Nanobody variants against the sporulation protein YabP

The site on YabP, a sporulation protein from Bacillales, posed a mixed chemical problem. Its strands and an adjoining loop presented hydrophobic side chains, backbone groups and several acids close together, so a binder had to cover greasy surface while accommodating polar neighbors. All structures and binding changes described here were predicted by computation, and none was observed experimentally.

Target sequence: MLNRKLMEISGVLNVESFDSEEFLLETECGFLMIRGQNLHIKNLNLEQGLVAIEGLVSETAYIDGNAQSKTKGIFGKLFK

Starting nanobody: EVQLVESGGGLVQAGGSLRLSCVASGIAIANENLAWYRQPPGNERDWVATIIGSKTQYADSVKGRFTVSRDNAKNTLYLQMNSLEPEDTATYYCWDLRRKIWGQGTLVTVSS

Predicted structure:
């Protein structure tokens, strides 16, 4: 039923990459991966460390520092 | 020292078009994450558009009318604004996401 949700993320230092199914954010707590469908940026205020993302969010996870070499499938879009 | 300098603002009639430029110095913009913001008179600064790599995102209020692009050879970020409306009147700023650097702004006035 609910297929359009607004997610606000704080402590965001940078938007590393995005597409409609995946966002990678650099945050004060590490890199945050957000997965879903029809994702897009609703608002961006990195001076305040805020990002608003709209879409259907299915998963969020912090990525450890070794992820690039061992989990290229997850970051395949980042290496292009 | 890193600087961003906007230009191309001016007075334009509603329905018109304008292209803004943001020339970077002290950095190469090729791989920078960049954005355009605008500050309407008497209001806070609003996000307009972002370019990260080759991918772009736009605020709902400008989607379909504005296009962001970059020319790496000229070290310049562009904002093409079409179908301008009086509500687009603002000072426009470019912003480097990682470096947290603003330009000085360029004023766009859209008359009816």
């Amino acid at each position: 039923m609910l297929n359009r949700k607004l997610m606000e993320i704080s402590g965001v230092l940078n938007v590393e990459s995005f597409d409609s199914e995946e966002f990678l954010l650099e945050t004060e707590c590490g890199f945050l991966m957000i997965r879903g469908q029809n994702l897009h940026i609703k608002n961006l205020n990195l001076e305040q460390g805020l990002v608003a993302i709209e879409g259907l969010v299915s998963e969020t996870a912090y990525i450890d520092g070794n992820a690039q070499s061992k989990t290229k499938g997850i970051f395949g879009k980042l290496f292009k | 020292e890193v600087q961003l300098v906007e230009s191309g603002g001016g007075l334009v009639q509603a329905g018109g078009s304008l292209r803004l430029s943001c020339v970077a110095s002290g950095i190469a913009i090729a791989n920078e994450n960049l954005a355009w913001y605008r500050q309407p008179p008497g209001n806070e600064r609003d996000w307009v558009a972002t370019i990260i790599g080759s991918k772009t995102q736009y605020a709902d209020s400008v989607k379909g009318r504005f296009t962001v692009s970059r020319d790496n050879a000229k070290n310049t970020l562009y904002l093409q604004m079409n179908s301008l409306e009086p509500e687009d009147t603002a000072t426009y700023y470019c912003w480097d996401l990682r470096r947290k650097i603003w330009g000085q702004g360029t004023l766009v006035t859209v008359s009816s």

Numbering ran sequentially along each chain and followed no antibody scheme. Every replacement was in the nanobody, and each variant was compared with the working design, the best one up to that point.

W95R replaced a CDR3 tryptophan that lay against target E47. The predicted effect was negative, and no reliable binding geometry emerged. A long, charged side chain may have fitted poorly here despite the nearby acid.

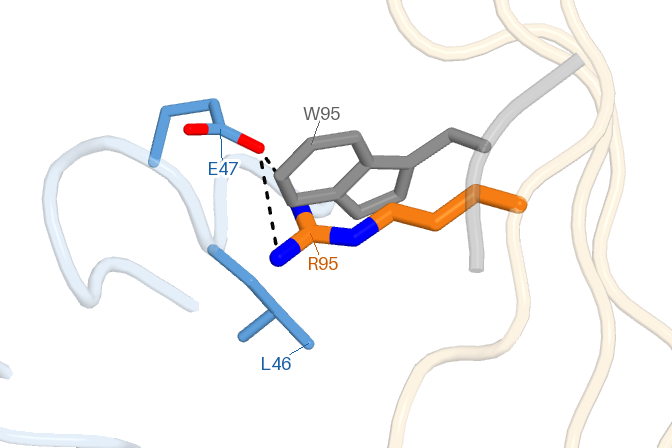
W95R near target L46 and E47, with the old side chain gray, the new one orange and target residues blue. The close-ups each come from a single predicted structure, whose polar contacts are dashed; the text goes by what most predictions agree on, which may be fewer bonds.

T50E changed a CDR2 threonine resting on target L44. The variant was predicted to bind far more weakly and could not be placed with confidence. Burying a carboxylate against leucine was probably costly.

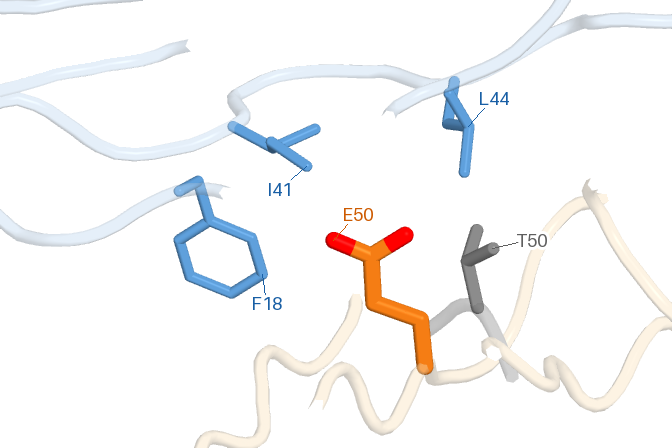
T50E with target F18, I41 and L44.

N33H altered a CDR1 asparagine that hydrogen-bonded to target N14 and the V15 backbone. Predicted binding was essentially unchanged. Histidine kept both bonds, apparently serving as an equivalent polar partner, and its added contact with target E16 brought no evident benefit.

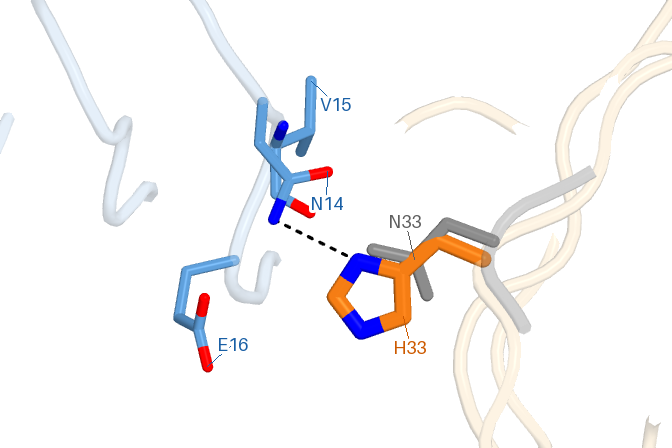
N33H with target N14, V15 and E16.

T50Y put an aromatic ring in place of the threonine touching target L44. This was computed to be strongly unfavorable, with the complex left uncertain. Together with T50E, it suggested a snug hydrophobic space intolerant of bulk or charge.

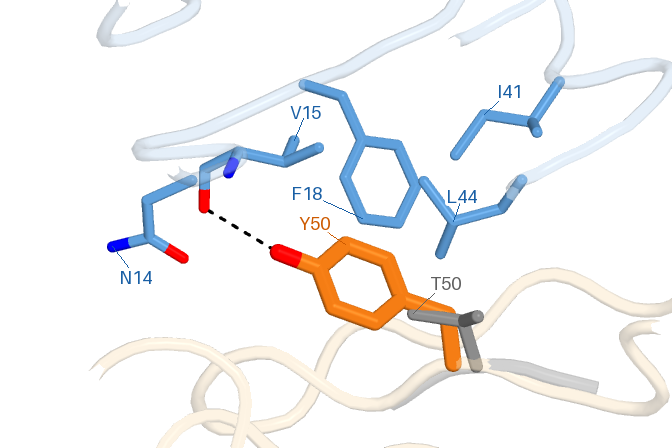
T50Y among target V15, F18, I41 and L44.

N33L, I52T and L97I came together. N33 had bonded to target N14 and V15, I52 in CDR2 had covered target V15 and F18, and L97 in CDR3 had met target L44 and L46. Predicted binding was greatly reduced, and no dependable arrangement was found. A more polar residue at 52 or altered branching at 97 could have spoiled the packing, but no single cause was isolated.

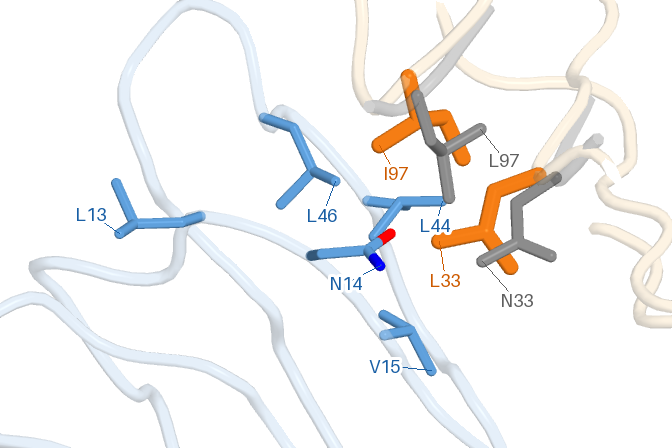
L97I and N33L overlaid on the earlier pose, near target N14, V15, L44 and L46.

Q57M replaced a CDR2 glutamine that touched target F18, H40 and I41 and hydrogen-bonded to the I41 backbone. It was expected to reduce affinity, and its placement was doubtful. Methionine had a similar reach but lacked the amide that likely made that bond.

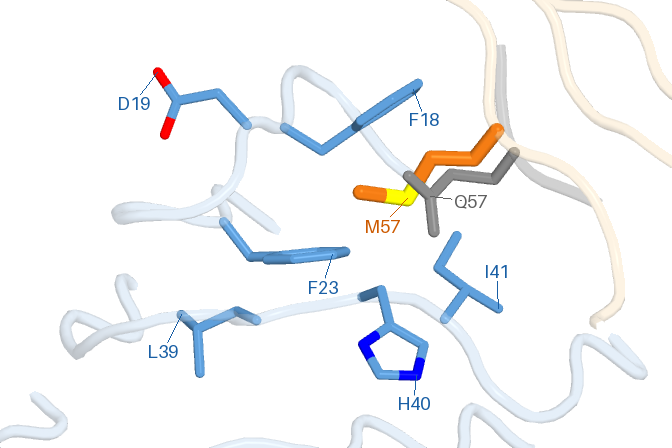
Q57M with target F18, H40 and I41.

K55R exchanged a CDR2 lysine that lay on target F18, bonded to its backbone and formed a salt bridge with target D19. The predicted effect was neutral. Arginine touched both residues without either polar interaction, while framework D60 no longer sat near the like charge of target E54. The salt bridge seemed dispensable.

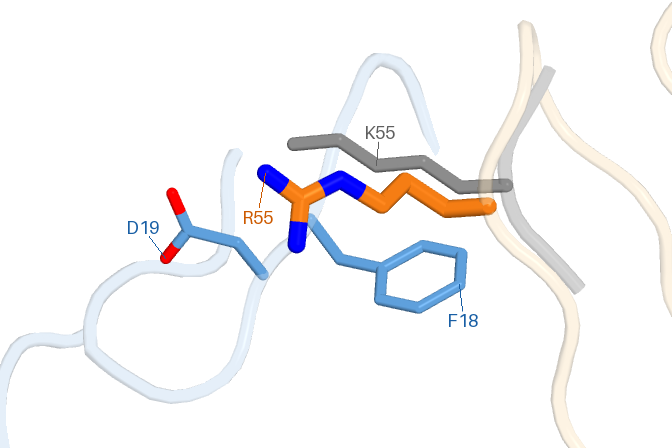
K55R beside target F18 and D19.

N33Y, K55Y and L97I changed the residues facing target N14 and V15, F18 and D19, and L44 and L46, respectively. The combination was computed to be highly unfavorable and gave no trustworthy complex. L97I had now appeared in two such variants, although crowding by either tyrosine was also plausible.

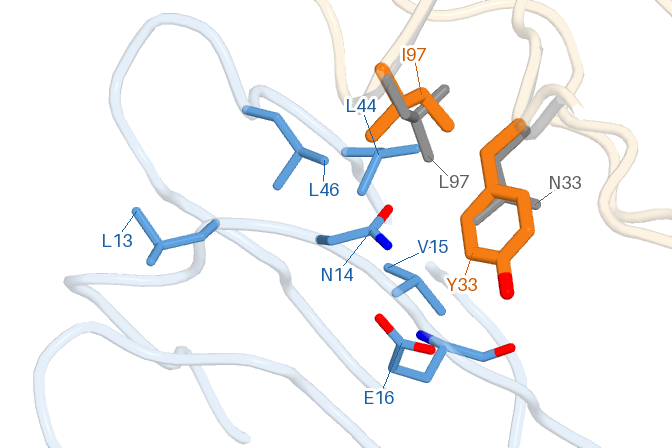
L97I and N33Y superimposed on the earlier pose, near target N14, V15, L44 and L46.

A28I, I52V and K55R combined a CDR1 position lacking steady target contact with the residues covering target V15, F18 and D19. Predicted binding stayed about level. I28 remained uninvolved, V52 still covered V15 and F18, and R55 touched F18 and D19 and bonded to the F18 backbone. A slightly smaller hydrophobic side chain apparently sufficed at 52.

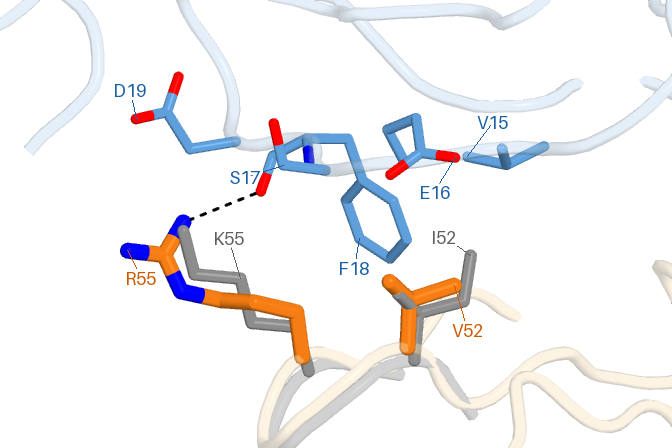
I52V and K55R with target V15, F18 and D19.

N33V, I52D and L97W replaced the hydrogen-bonding partner of target N14 and the residues packed against target V15, F18, L44 and L46. The predicted effect was strongly negative, with no credible docking. Charge on a hydrophobic patch at 52 and excess bulk at 97 were reasonable but unseparated explanations.

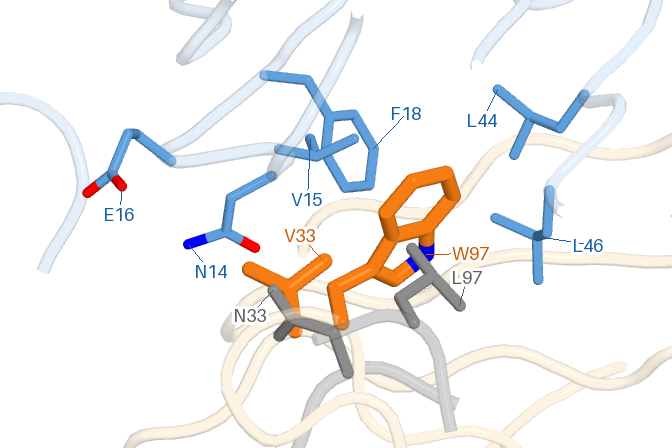
L97W and N33V with target N14, V15, L44 and L46.

T50V, G53R and K55Q all fell in CDR2, where T50 touched target L44, G53 had no steady contact, and K55 engaged target F18 and D19. This variant was predicted to bind more tightly and became the working design. V50 stayed on L44, while R53 bonded to the backbone of target E16 and lay against S17. Q55 retained only the packing on F18, and the nanobody's D60 was no longer close to target E54. The new arginine contacts and a less polar residue of similar size at 50 could both have helped.

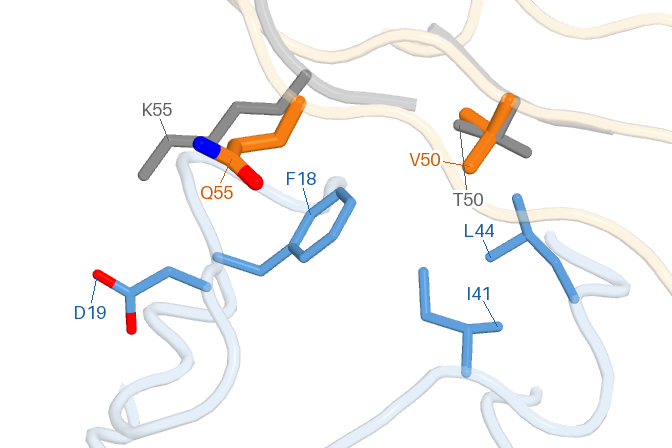
K55Q and T50V with target F18, D19, I41 and L44.

I52V, Q57F and L97R altered the contacts with target V15 and F18, with F18, H40 and I41, and with L46, respectively. They were expected to reduce affinity sharply, and the binding mode was unresolved. Since V52 had been tolerated earlier, suspicion fell on the missing amide at 57 or the charge at 97.

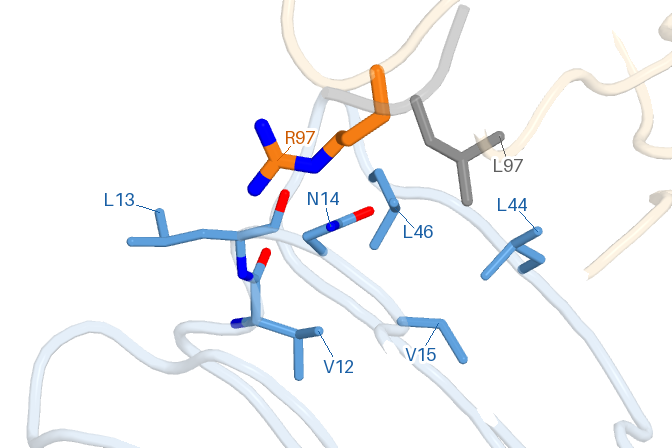
L97R overlaid on the earlier pose, near target L13, V15, L44 and L46.

N33S shortened the asparagine bonded to target N14 and the V15 backbone. Predicted binding was improved, and serine was carried forward. It only grazed V15 and made neither hydrogen bond, so the contacts did not explain the gain.

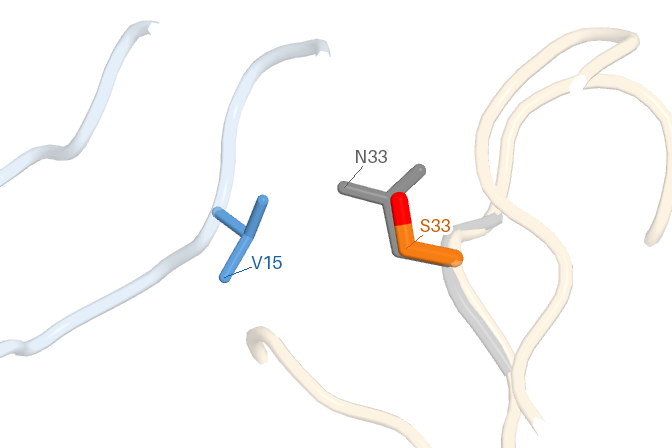
N33S near target V15, with the old binder laid onto the new pose.

Q57V put a short, branched residue where glutamine spanned target F18, H40 and I41. The change was computed to be very unfavorable, and no convincing complex resulted. Valine lacked the reach as well as the amide, which might explain a larger penalty than methionine's.

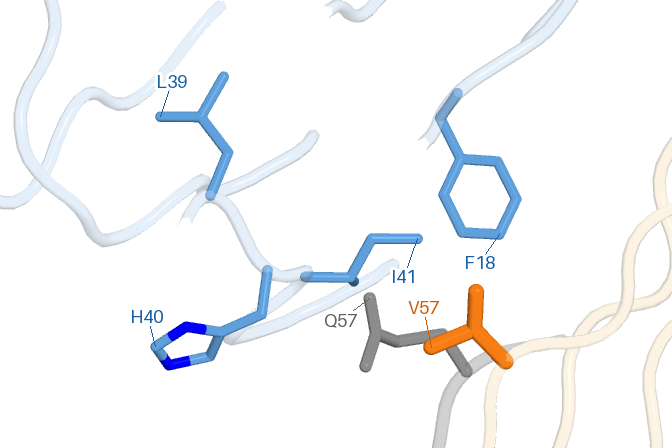
Q57V with target F18, H40 and I41.

Y58V, W95N and R98K came next. Y58 in CDR2 had brushed target I41, W95 now lay on target L46, and R98 in CDR3 had skimmed target N14. The predicted effect was positive, and all three entered the working design. V58 had no steady contact and N95 grazed target E47, but K98 packed on N14 and formed a salt bridge with target E26. Elsewhere, V50 gained target F18 and L97 regained L44, while W47 lost N43 and K100 lost its bond to the L13 backbone. The salt bridge and repacking were plausible contributors, though no replacement was tested alone.

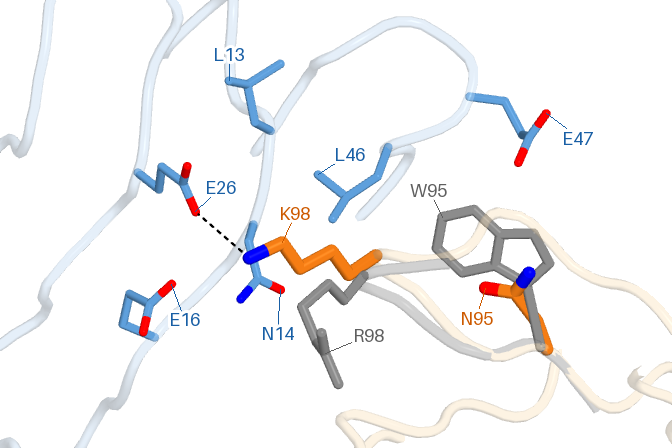
R98K and W95N with target N14, E26, L46 and E47.

V50I, R53K and T56V changed three CDR2 residues, which respectively packed on target F18 and L44, engaged the E16 backbone and S17, and brushed F18. The variant was predicted to bind more weakly. I50 traded L44 for target I41, K53 made only glancing contacts, V56 still brushed F18, and L97 also left L44. New bonds from the nanobody's R45 to target E47 and from K100 to the L13 backbone apparently did not compensate.

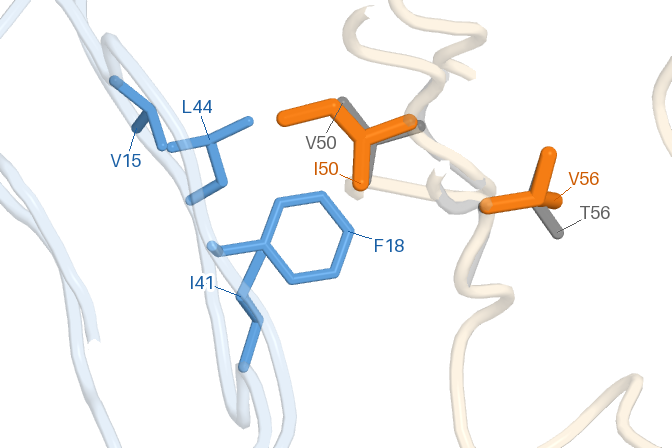
V50I and T56V with target V15, F18, I41 and L44.

K100E reversed the charge of a CDR3 lysine lying against target E47. Predicted binding was reduced. E100 made no steady contact and framework W102 lost its hydrogen bond to E47, although S33 gained one to the target V15 backbone and R45 paired with E47. Repulsion between the two glutamates was the likely cause.

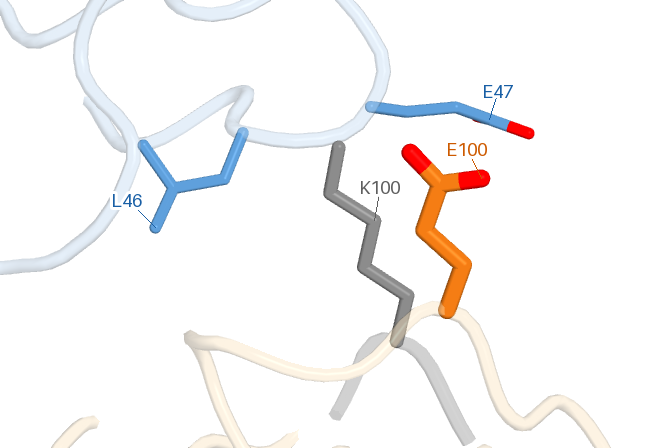
K100E near target L46 and E47.

S33N, R53G and R99K changed the serine grazing target N14 and V15, the arginine engaging target E16 and S17, and a CDR3 residue without steady contact. The set was computed to be unfavorable. N33 recovered both hydrogen bonds, while G53 and K99 made no lasting contact. The result fitted the earlier preference for serine and a useful role for R53, without separating them.

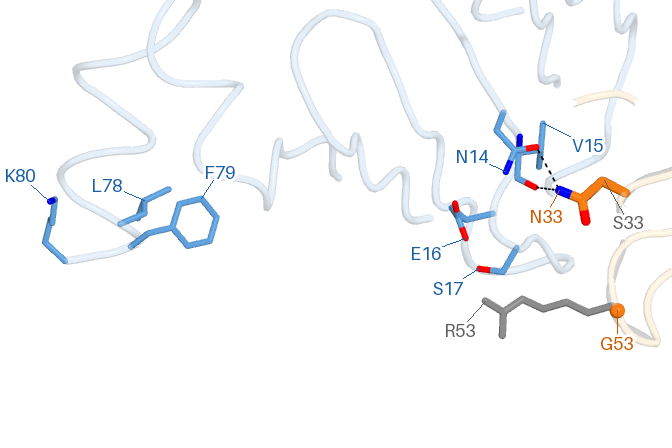
R53G and S33N with target N14, V15, E16 and S17.

The best design overall carried N33S, T50V, G53R, K55Q, Y58V, W95N and R98K. It was predicted to bind far more tightly than the starting nanobody, with a confidently modelled interface.

Final nanobody: EVQLVESGGGLVQAGGSLRLSCVASGIAIANESLAWYRQPPGNERDWVAVIIRSQTQVADSVKGRFTVSRDNAKNTLYLQMNSLEPEDTATYYCNDLKRKIWGQGTLVTVSS

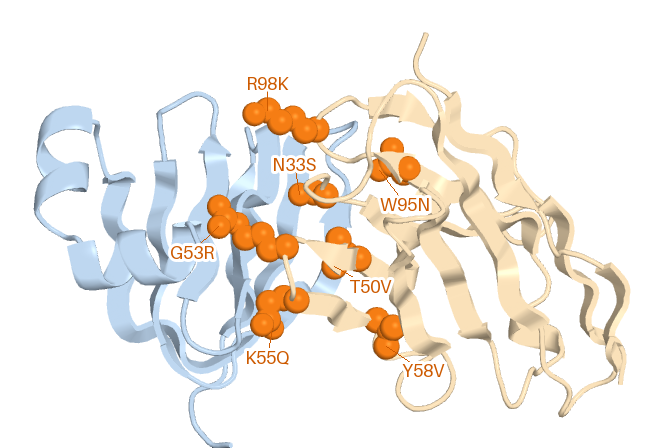
The final complex, with the target pale blue, the binder pale orange and the changed side chains as orange spheres.

Overall, the predictions favored compact hydrophobic side chains over target V15, F18, L44 and L46: valine at nanobody position 50, isoleucine or valine at 52, and leucine at 97. Around these, they favored glutamine at 57 for the target I41 backbone, serine at 33 and lysine at 100 beside target E47. Arginine at 53 for the E16 backbone and lysine at 98 for E26 were supported only in combinations, and position 55 needed no charge. Framework Y37, W47, D60 and W102 engaged target L44, I41, K42 and E47, respectively, but were never varied. The predictions argued against charge or bulk at 50, loss of the amide at 57, arginine at 95 and an acid at 100, and, less certainly, against polar residues at 52 or any of the tested departures from leucine at 97.